# Tuning a nanobody against a TonB C-terminal domain-containing protein

The starting design was a 125-residue nanobody that sat along a strand and a neighbouring helix of its target, a TonB C-terminal domain-containing protein from candidate-phyla bacteria. All structures and effects on binding were computed, not measured, with each outcome judged by how a predicted interface scored.

Target sequence: MLAPSAGAGVTAAGPGGGDGGVPAEFGPYLAGFRQRIQESLTYPLAARRRGLGGIVQLEVELLPSGKVASVVVRGSSSHAVLDQAALDTVTRLQPAPFPPGVPPRPLKVRVPIVFELK

Starting nanobody: DVQLVESGGGLVQPGGSLRLSCAASGFTVSTYDMGWFRQAPGKEREFIGAILGIGGLKYYAISERGRFTISRDNSKNTLYLQMNSLRPEDTAVYYCAARPASPRPAIFPEQYDYWGQGTLVTVSS

Predicted structure:
Amino acid sequence: MLAPSAGAGVTAAGPGGGDGGVPAEFGPYLAGFRQRIQESLTYPLAARRRGLGGIVQLEVELLPSGKVASVVVRGSSSHAVLDQAALDTVTRLQPAPFPPGVPPRPLKVRVPIVFELK
Amino acid sequence: DVQLVESGGGLVQPGGSLRLSCAASGFTVSTYDMGWFRQAPGKEREFIGAILGIGGLKYYAISERGRFTISRDNSKNTLYLQMNSLRPEDTAVYYCAARPASPRPAIFPEQYDYWGQGTLVTVSS
Repeated sequence: MLAPSAGAGVTAAGPGGGDGGVPAEFGPYLAGFRQRIQESLTYPLAARRRGLGGIVQLEVELLPSGKVASVVVRGSSSHAVLDQAALDTVTRLQPAPFPPGVPPRPLKVRVPIVFELK
Repeated sequence: DVQLVESGGGLVQPGGSLRLSCAASGFTVSTYDMGWFRQAPGKEREFIGAILGIGGLKYYAISERGRFTISRDNSKNTLYLQMNSLRPEDTAVYYCAARPASPRPAIFPEQYDYWGQGTLVTVSS
């Protein structure tokens, strides 16, 4: 008898840059940002019990202070409970300021959040 | 006594713009999470977007693709919805909603405690 398993995670941006003009000097910062999301992400118990999975495509606007100014759900997982969990995770992040030497302007980043039963 | 009153609805042509207002009384808008929903005939209420009271973070549903912007004016105790590039499918009754500030976003109607009576937006040639 196989025990059910579940995982949630953040995937890297897709081939071809994924982020559509995010300057390359942000690479290490964005890797850290995705790691912090990954560490905070939990699979909602209600969704896991019902066998629900999917991908929530978020667009997150970051200020130079590291504060999240806005979040848009660009692609729903088709399950509002998973969309809610993705929003929850991003809105709870502690700010991490932009590193020195990058433009001090708001940055929009695409963040795919994957809820996968394994 | 908590009260929300929407205004600014009306008839507008496709491609047009409209700004809805939600005047709040009985609380200060910055101490509540506040958002906008809409309901087209025969459909359930649909989440548009909201502002958290704590921290002022804005979050939006996917269907808007940046056409709609939420803002608040604390001096007037008012929440706004700016709607641009309007389409016939945006025709609906638009509702303002509020709940005591929480660190967690809410996208379900049952998570909101207070509601306005709604303002009708009709997008038609």

Numbering is sequential along each chain, not by an antibody scheme. The binder's Lys58, in CDR2, and its framework residues Tyr60 and Ile62 made backbone-to-backbone hydrogen bonds with the target strand at Ala69, Val71 and Val73, much as strands pair in a sheet. Binder Leu57 and Tyr59 reached the target helix, where Arg104, Pro105, Ile107 and Phe108 of CDR3 also rested.

## Variant 1: Pro105Leu

The binder's Pro105 lay against Leu87, Asp88 and Thr91 of the target helix, and its backbone hydrogen-bonded to Gln84. With leucine in its place, the variant was inferior to the starting design by the score.

No reliable binding pose emerged, so there were no new contacts to read. Proline's compact ring may have held the loop in a shape that suited the helix. Pro105 stayed.

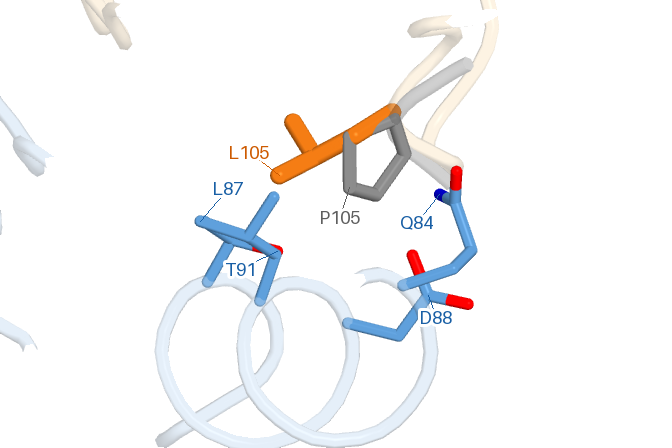
Pro105Leu beside target Gln84, Leu87, Asp88 and Thr91, with the old side chain in gray, the new one in orange and target residues in blue. Throughout, dashed lines are the polar contacts of just the one model drawn; some don't hold up in repeat predictions, and the text doesn't count them.

## Variant 2: Gly55Arg and Lys58Arg

Two CDR2 residues became arginine. Both had used only their backbones, Gly55 bonding to target Lys67 and Lys58 to target Ala69 and Val71. The modelled interface improved, making this the best design so far.

Arg55 hydrogen-bonded to the backbone of target Thr91. Arg58 kept the strand pairing, leaned on target Ser70 and formed a salt bridge with target Glu61. Arginine's long reach could have helped at either site, but this variant did not separate the two.

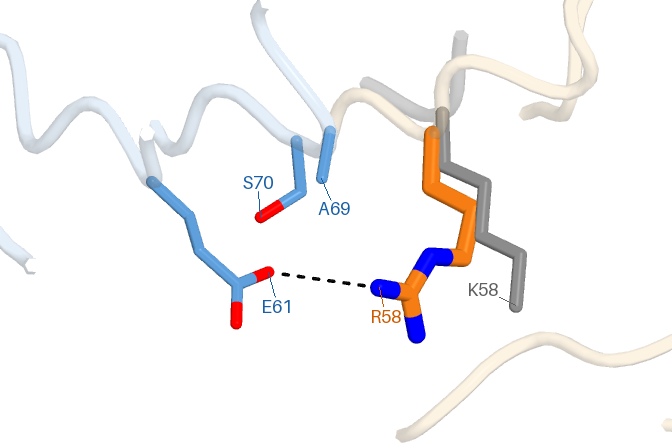
Lys58Arg with target Glu61, Ala69 and Ser70.

## Variant 3: Arg55Gly

Binder Arg55, which had bonded to the backbone of target Thr91, went back to glycine while Arg58 remained. The result was expected to be a weaker binder than the best design so far.

Gly55 recovered its backbone bond to target Lys67, and binder Arg65 came near the similarly charged target Arg110. This single reversal showed that Arg55 contributed, plausibly by tying CDR2 to the helix. Both arginines were carried forward.

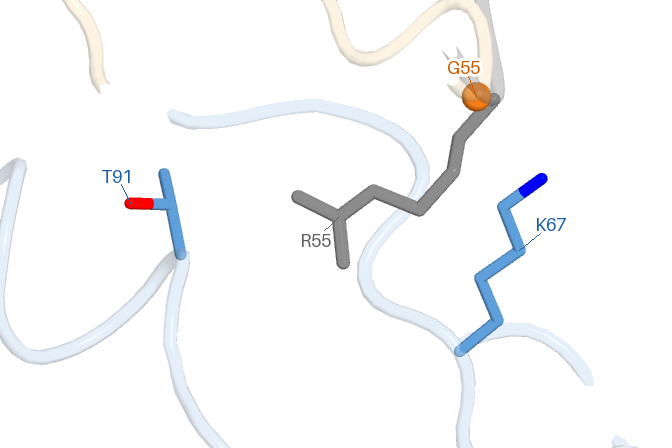
Arg55Gly with target Lys67 and Thr91.

## Variant 4: Ala101Gly, Ile107Leu and Phe108Ala

Three mutations came together in CDR3. Ala101 had no consistent target contact, Ile107 rested on target Gln84, and Phe108 touched target Ala80. The combination was superior by the score, and all three were kept.

Leu107 nestled against target Asp83, Gln84 and Leu87, with a backbone hydrogen bond to Gln84. Neither Gly101 nor Ala108 held a lasting contact. A closer fit at 107 or a loop freed by smaller residues might explain the gain; no one mutation could take the credit.

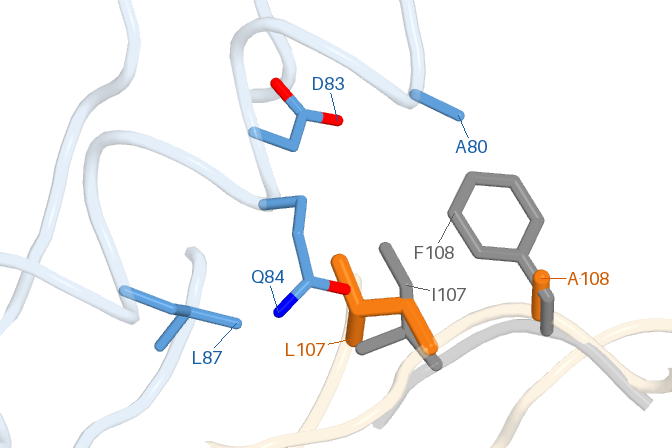
Ile107Leu and Phe108Ala with target Ala80, Asp83, Gln84 and Leu87.

## Variant 5: Tyr59Trp and Arg104Asn

Tryptophan replaced binder Tyr59, which lay on target Leu87, and asparagine replaced binder Arg104, which formed a salt bridge with target Asp88. The modelled interface deteriorated, and neither mutation was retained.

Trp59 touched target Val71 as well as Leu87, whereas Asn104 only grazed target Asp88 and Arg92. The larger ring may have fitted awkwardly, or asparagine may have suited the loop poorly.

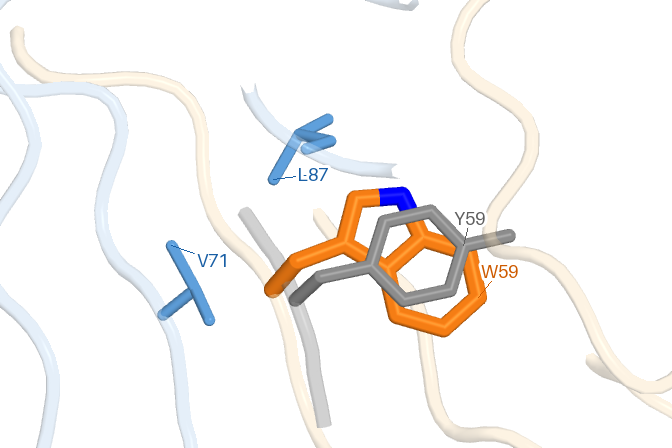
Tyr59Trp with target Val71 and Leu87.

## Variant 6: Arg58Lys and Leu107Ile

Two binder positions returned to their starting residues. Arg58 had paired with the target strand and contacted Glu61 and Ser70, while Leu107 had covered target Asp83, Gln84 and Leu87. By the score, the variant was about level with the best design so far, which kept Arg58 and Leu107.

Lys58 preserved the backbone bonds but not the salt bridge. Ile107 touched target Ala80, Asp83 and Gln84, without the hydrogen bond to Gln84. Both positions seemed to tolerate a close chemical relative, although opposing effects could have cancelled.

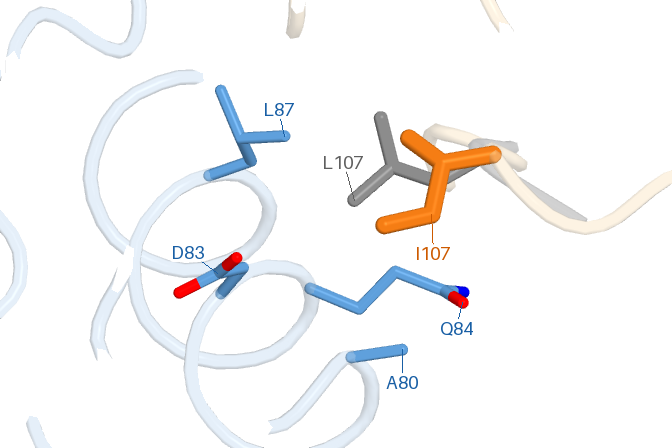
Leu107Ile with target Ala80, Asp83, Gln84 and Leu87.

## Variant 7: Leu107Tyr

Binder Leu107, seated against Asp83, Gln84 and Leu87 on the target helix, became tyrosine. This variant was expected to be a much weaker binder, and leucine remained.

The nanobody could no longer be placed with confidence. A site that accommodated leucine and isoleucine probably lacked room for a long, rigid aromatic side chain.

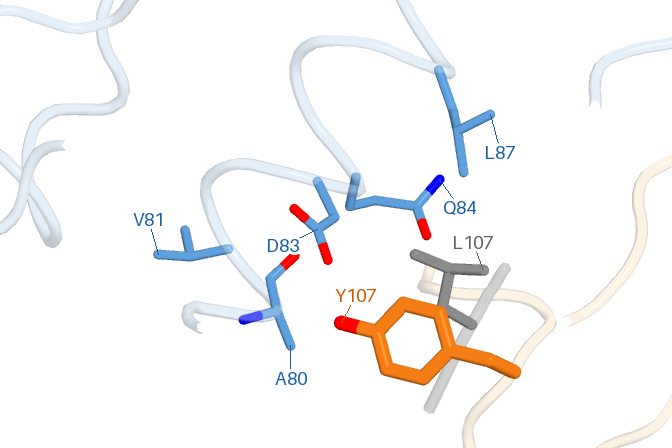
Leu107Tyr with target Ala80, Val81, Asp83, Gln84 and Leu87.

## Variant 8: Tyr59Val and Pro105Gln

These mutations altered two binder residues that shared target Leu87 as a partner; Pro105 also contacted target Gln84, Asp88 and Thr91. With valine and glutamine in their places, the modelled interface deteriorated sharply, and both were discarded.

The prediction gave no dependable pose. Shortening one side chain and making the other polar and flexible may have stripped the nonpolar cover from Leu87, though either mutation could have been responsible alone.

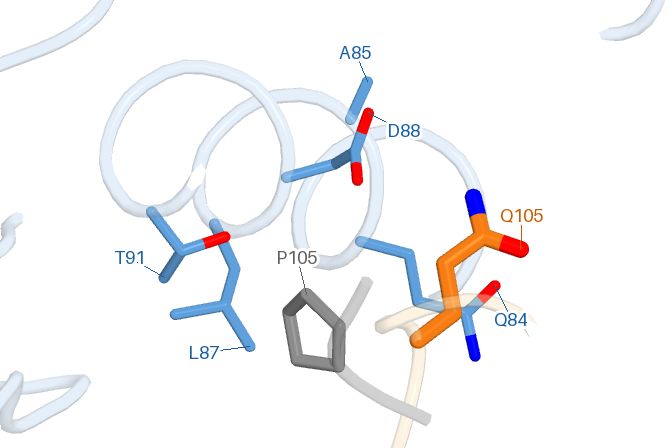
Pro105Gln with target Gln84, Ala85, Leu87, Asp88 and Thr91.

## Variant 9: Tyr59Gly

Binder Tyr59 alone was changed to glycine, removing the ring that lay on target Leu87. The variant was far inferior by the score.

Its position on the target was uncertain. Tyr59 sat between two strand-pairing residues, so glycine probably both emptied a hydrophobic contact and loosened a backbone that needed to stay extended. The tyrosine was kept.

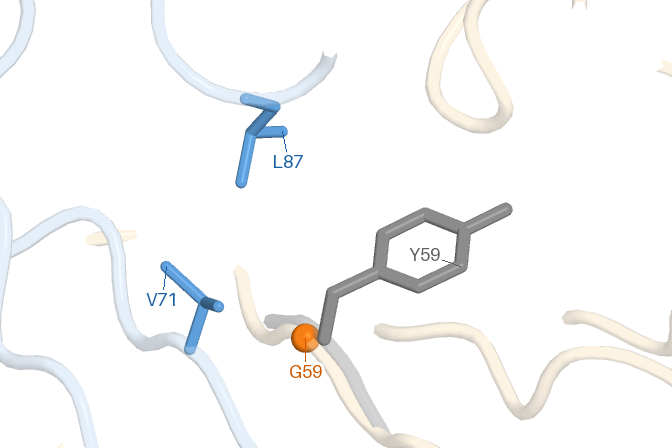
Tyr59Gly, laid onto the earlier design's pose, with target Val71 and Leu87.

## Variant 10: Leu57Ile

In CDR2, Leu57 spanned Val68 in a target loop and Thr91 in the target helix. Exchanging it for its isomer, isoleucine, gave what was expected to be a stronger binder, now the best design so far.

Ile57 touched the same two residues, so the contacts did not explain the gain. Isoleucine branches next to the backbone and favors extended conformations, which may have steadied the adjoining strand pairing.

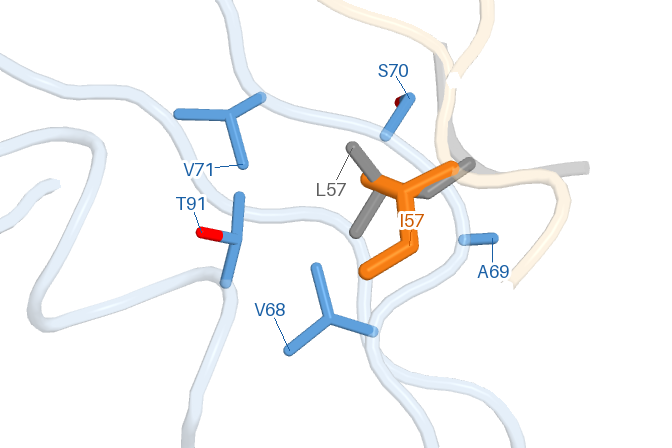
Leu57Ile with target Val68, Ala69, Ser70, Val71 and Thr91.

## Variant 11: Ile57Asn

Asparagine, similar in size but polar, took the place of binder Ile57 against target Val68 and Thr91. The modelled interface deteriorated greatly, and Ile57 stayed.

No trustworthy pose was found. An amide is costly to shield from water unless it finds hydrogen-bond partners, and this largely nonpolar spot probably offered too little in return.

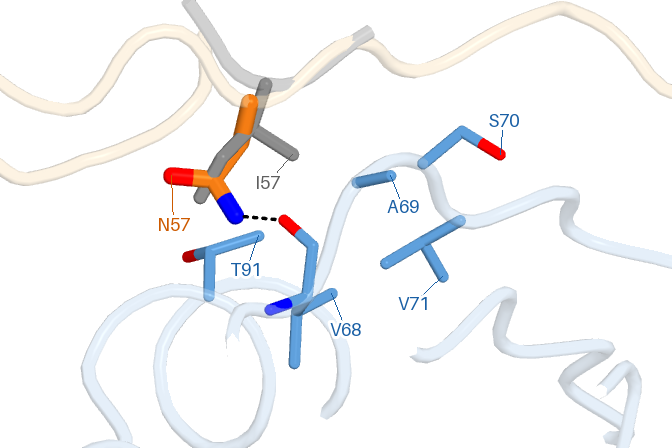
Ile57Asn with target Val68, Ala69, Ser70, Val71 and Thr91.

## Variant 12: Arg104Gly

Binder Arg104 formed a salt bridge with target Asp88 but also lay near the positively charged target Arg92. Replacing it with glycine proved superior by the score, and the mutation was carried forward.

Gly104 had no persistent target contact. Elsewhere, binder Leu52 took over from Pro105 against target Thr91, the backbone of binder Leu107 bonded to target Gln84 again, and binder Arg55 approached target Arg92. Since one like-charge pairing replaced another, relief of repulsion was an incomplete explanation. Glycine's small size and flexibility may have let CDR3 settle better on the helix.

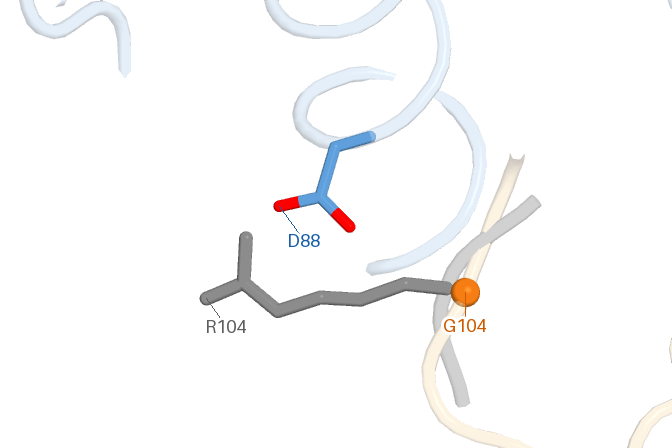
Arg104Gly with target Asp88.

## Variant 13: Pro105Ile and Leu107Tyr

Two CDR3 residues were enlarged: Pro105, which rested on target Leu87 and Asp88, and Leu107, which contacted target Asp83, Gln84 and Leu87. A much weaker binder was expected, so both mutations were dropped.

Ile105 touched target Gln84, Leu87, Asp88 and Thr91 and made a backbone bond to Asp88, but Tyr107 reached only Gln84. Binder Leu52 left target Thr91, and binder Ile62 lost its backbone pairing with target Val73. Added bulk at the helix may have disturbed the strand too. Tyrosine was a likely contributor, having fared badly alone in variant 7.

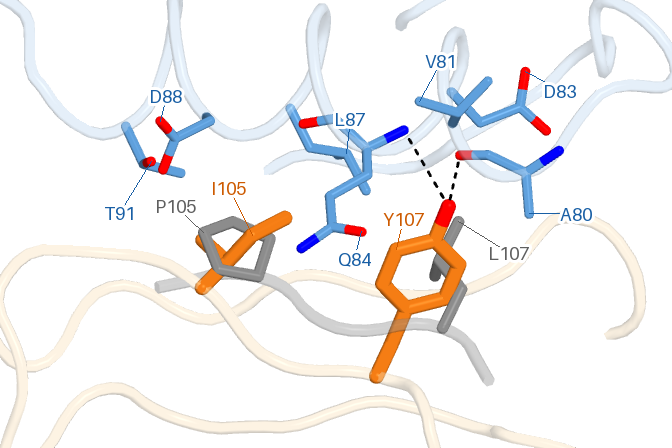
Pro105Ile and Leu107Tyr with target Ala80, Asp83, Gln84, Leu87, Asp88 and Thr91.

## Variant 14: Gly104Asn

Binder Gly104, which had no regular partner on the target, became asparagine. By the score, this was inferior to the best design so far, and glycine remained.

Asn104 lay against target Asp88 and hydrogen-bonded to target Arg92. Binder Pro105 regained target Thr91 as binder Leu52 lost it, partly undoing the rearrangement of variant 12. Because neutral asparagine also trailed glycine, the advantage probably lay in loop shape or freedom more than in charge.

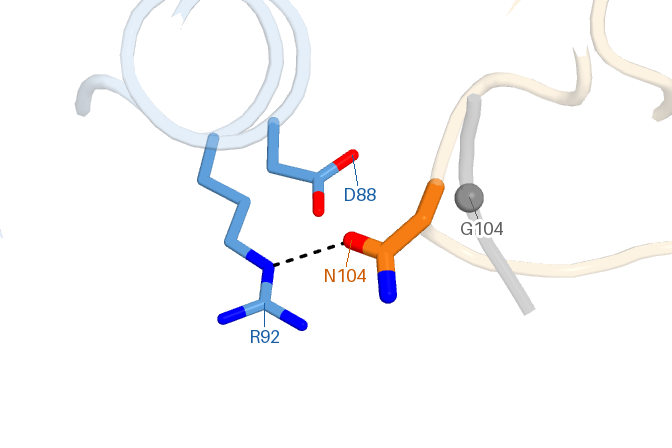
Gly104Asn with target Asp88 and Arg92.

## Variant 15: Ile57Ser

Small, polar serine replaced binder Ile57 between target Val68 and Thr91. The modelled interface deteriorated severely, and isoleucine was retained.

Ser57 hydrogen-bonded to the backbone of Val68, and the nanobody shifted. Binder Leu52 lost target Thr91, binder Arg55 moved away from target Arg92, and the salt bridge from binder Arg58 to target Glu61 broke. Together with the asparagine result, this suggested that hydrophobic bulk at 57 held CDR2 in place.

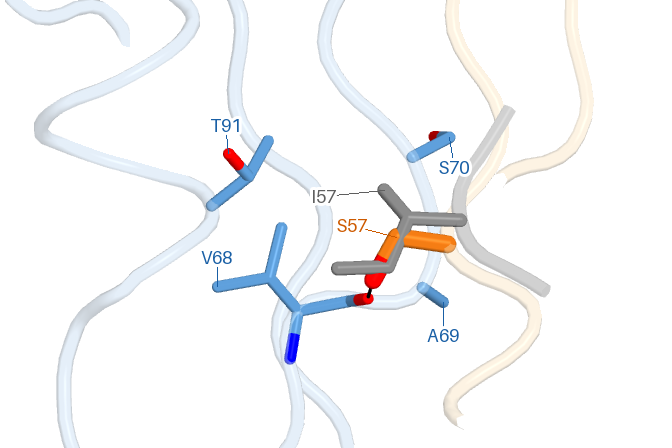
Ile57Ser with target Val68, Ala69, Ser70 and Thr91.

## Variant 16: Arg58Lys

Lysine was tried on its own in place of binder Arg58, which bridged to target Glu61, touched Ser70 and paired with Ala69 and Val71. Predicted binding was essentially unchanged, and Arg58 stayed.

Lys58 lost the salt bridge but kept the backbone bonds and the Ser70 contact. The bridge therefore seemed to add little, consistent with Arg55 having supplied much of the gain in variant 2.

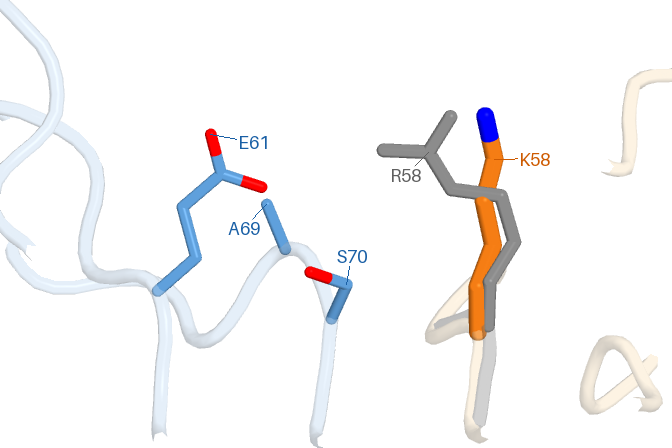
Arg58Lys with target Glu61, Ala69 and Ser70.

## The final design and what the target wants

The best design overall was variant 12, which carried Gly55Arg, Leu57Ile, Lys58Arg, Ala101Gly, Arg104Gly, Ile107Leu and Phe108Ala. It was far superior to the start by the score, and its interface was predicted with confidence.

Final nanobody: DVQLVESGGGLVQPGGSLRLSCAASGFTVSTYDMGWFRQAPGKEREFIGAILGIRGIRYYAISERGRFTISRDNSKNTLYLQMNSLRPEDTAVYYCAARPGSPGPALAPEQYDYWGQGTLVTVSS

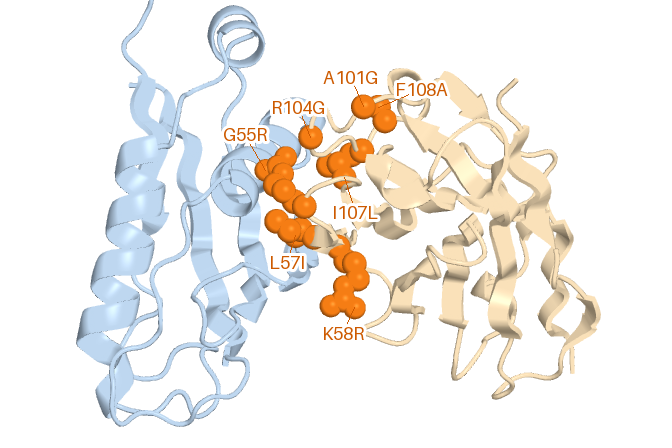
The final complex, with the target in pale blue, the binder in pale orange and side chains that differ from the start as orange spheres.

The predictions favored a binder that held both strand and helix. Binder positions 58, 60 and 62 paired through their backbones with target Ala69, Val71 and Val73, and either arginine or lysine served at 58. Nearby, the preferred side chains were arginine at 55 to reach the backbone of target Thr91, hydrophobic isoleucine at 57 against target Val68 and Thr91, and tyrosine at 59 over target Val71 and Leu87.

Along the helix, the predictions favored glycine at binder position 104, proline at 105 against target Leu87 and Asp88, and an aliphatic residue such as leucine at 107 against target Asp83, Gln84 and Leu87. They disfavored polar residues at 57, loss of the ring at 59, tyrosine at 107 and every variant that replaced Pro105. Extra contacts and salt bridges were unreliable guides: predicted binding depended more on well-fitting nonpolar side chains beside an intact strand pairing.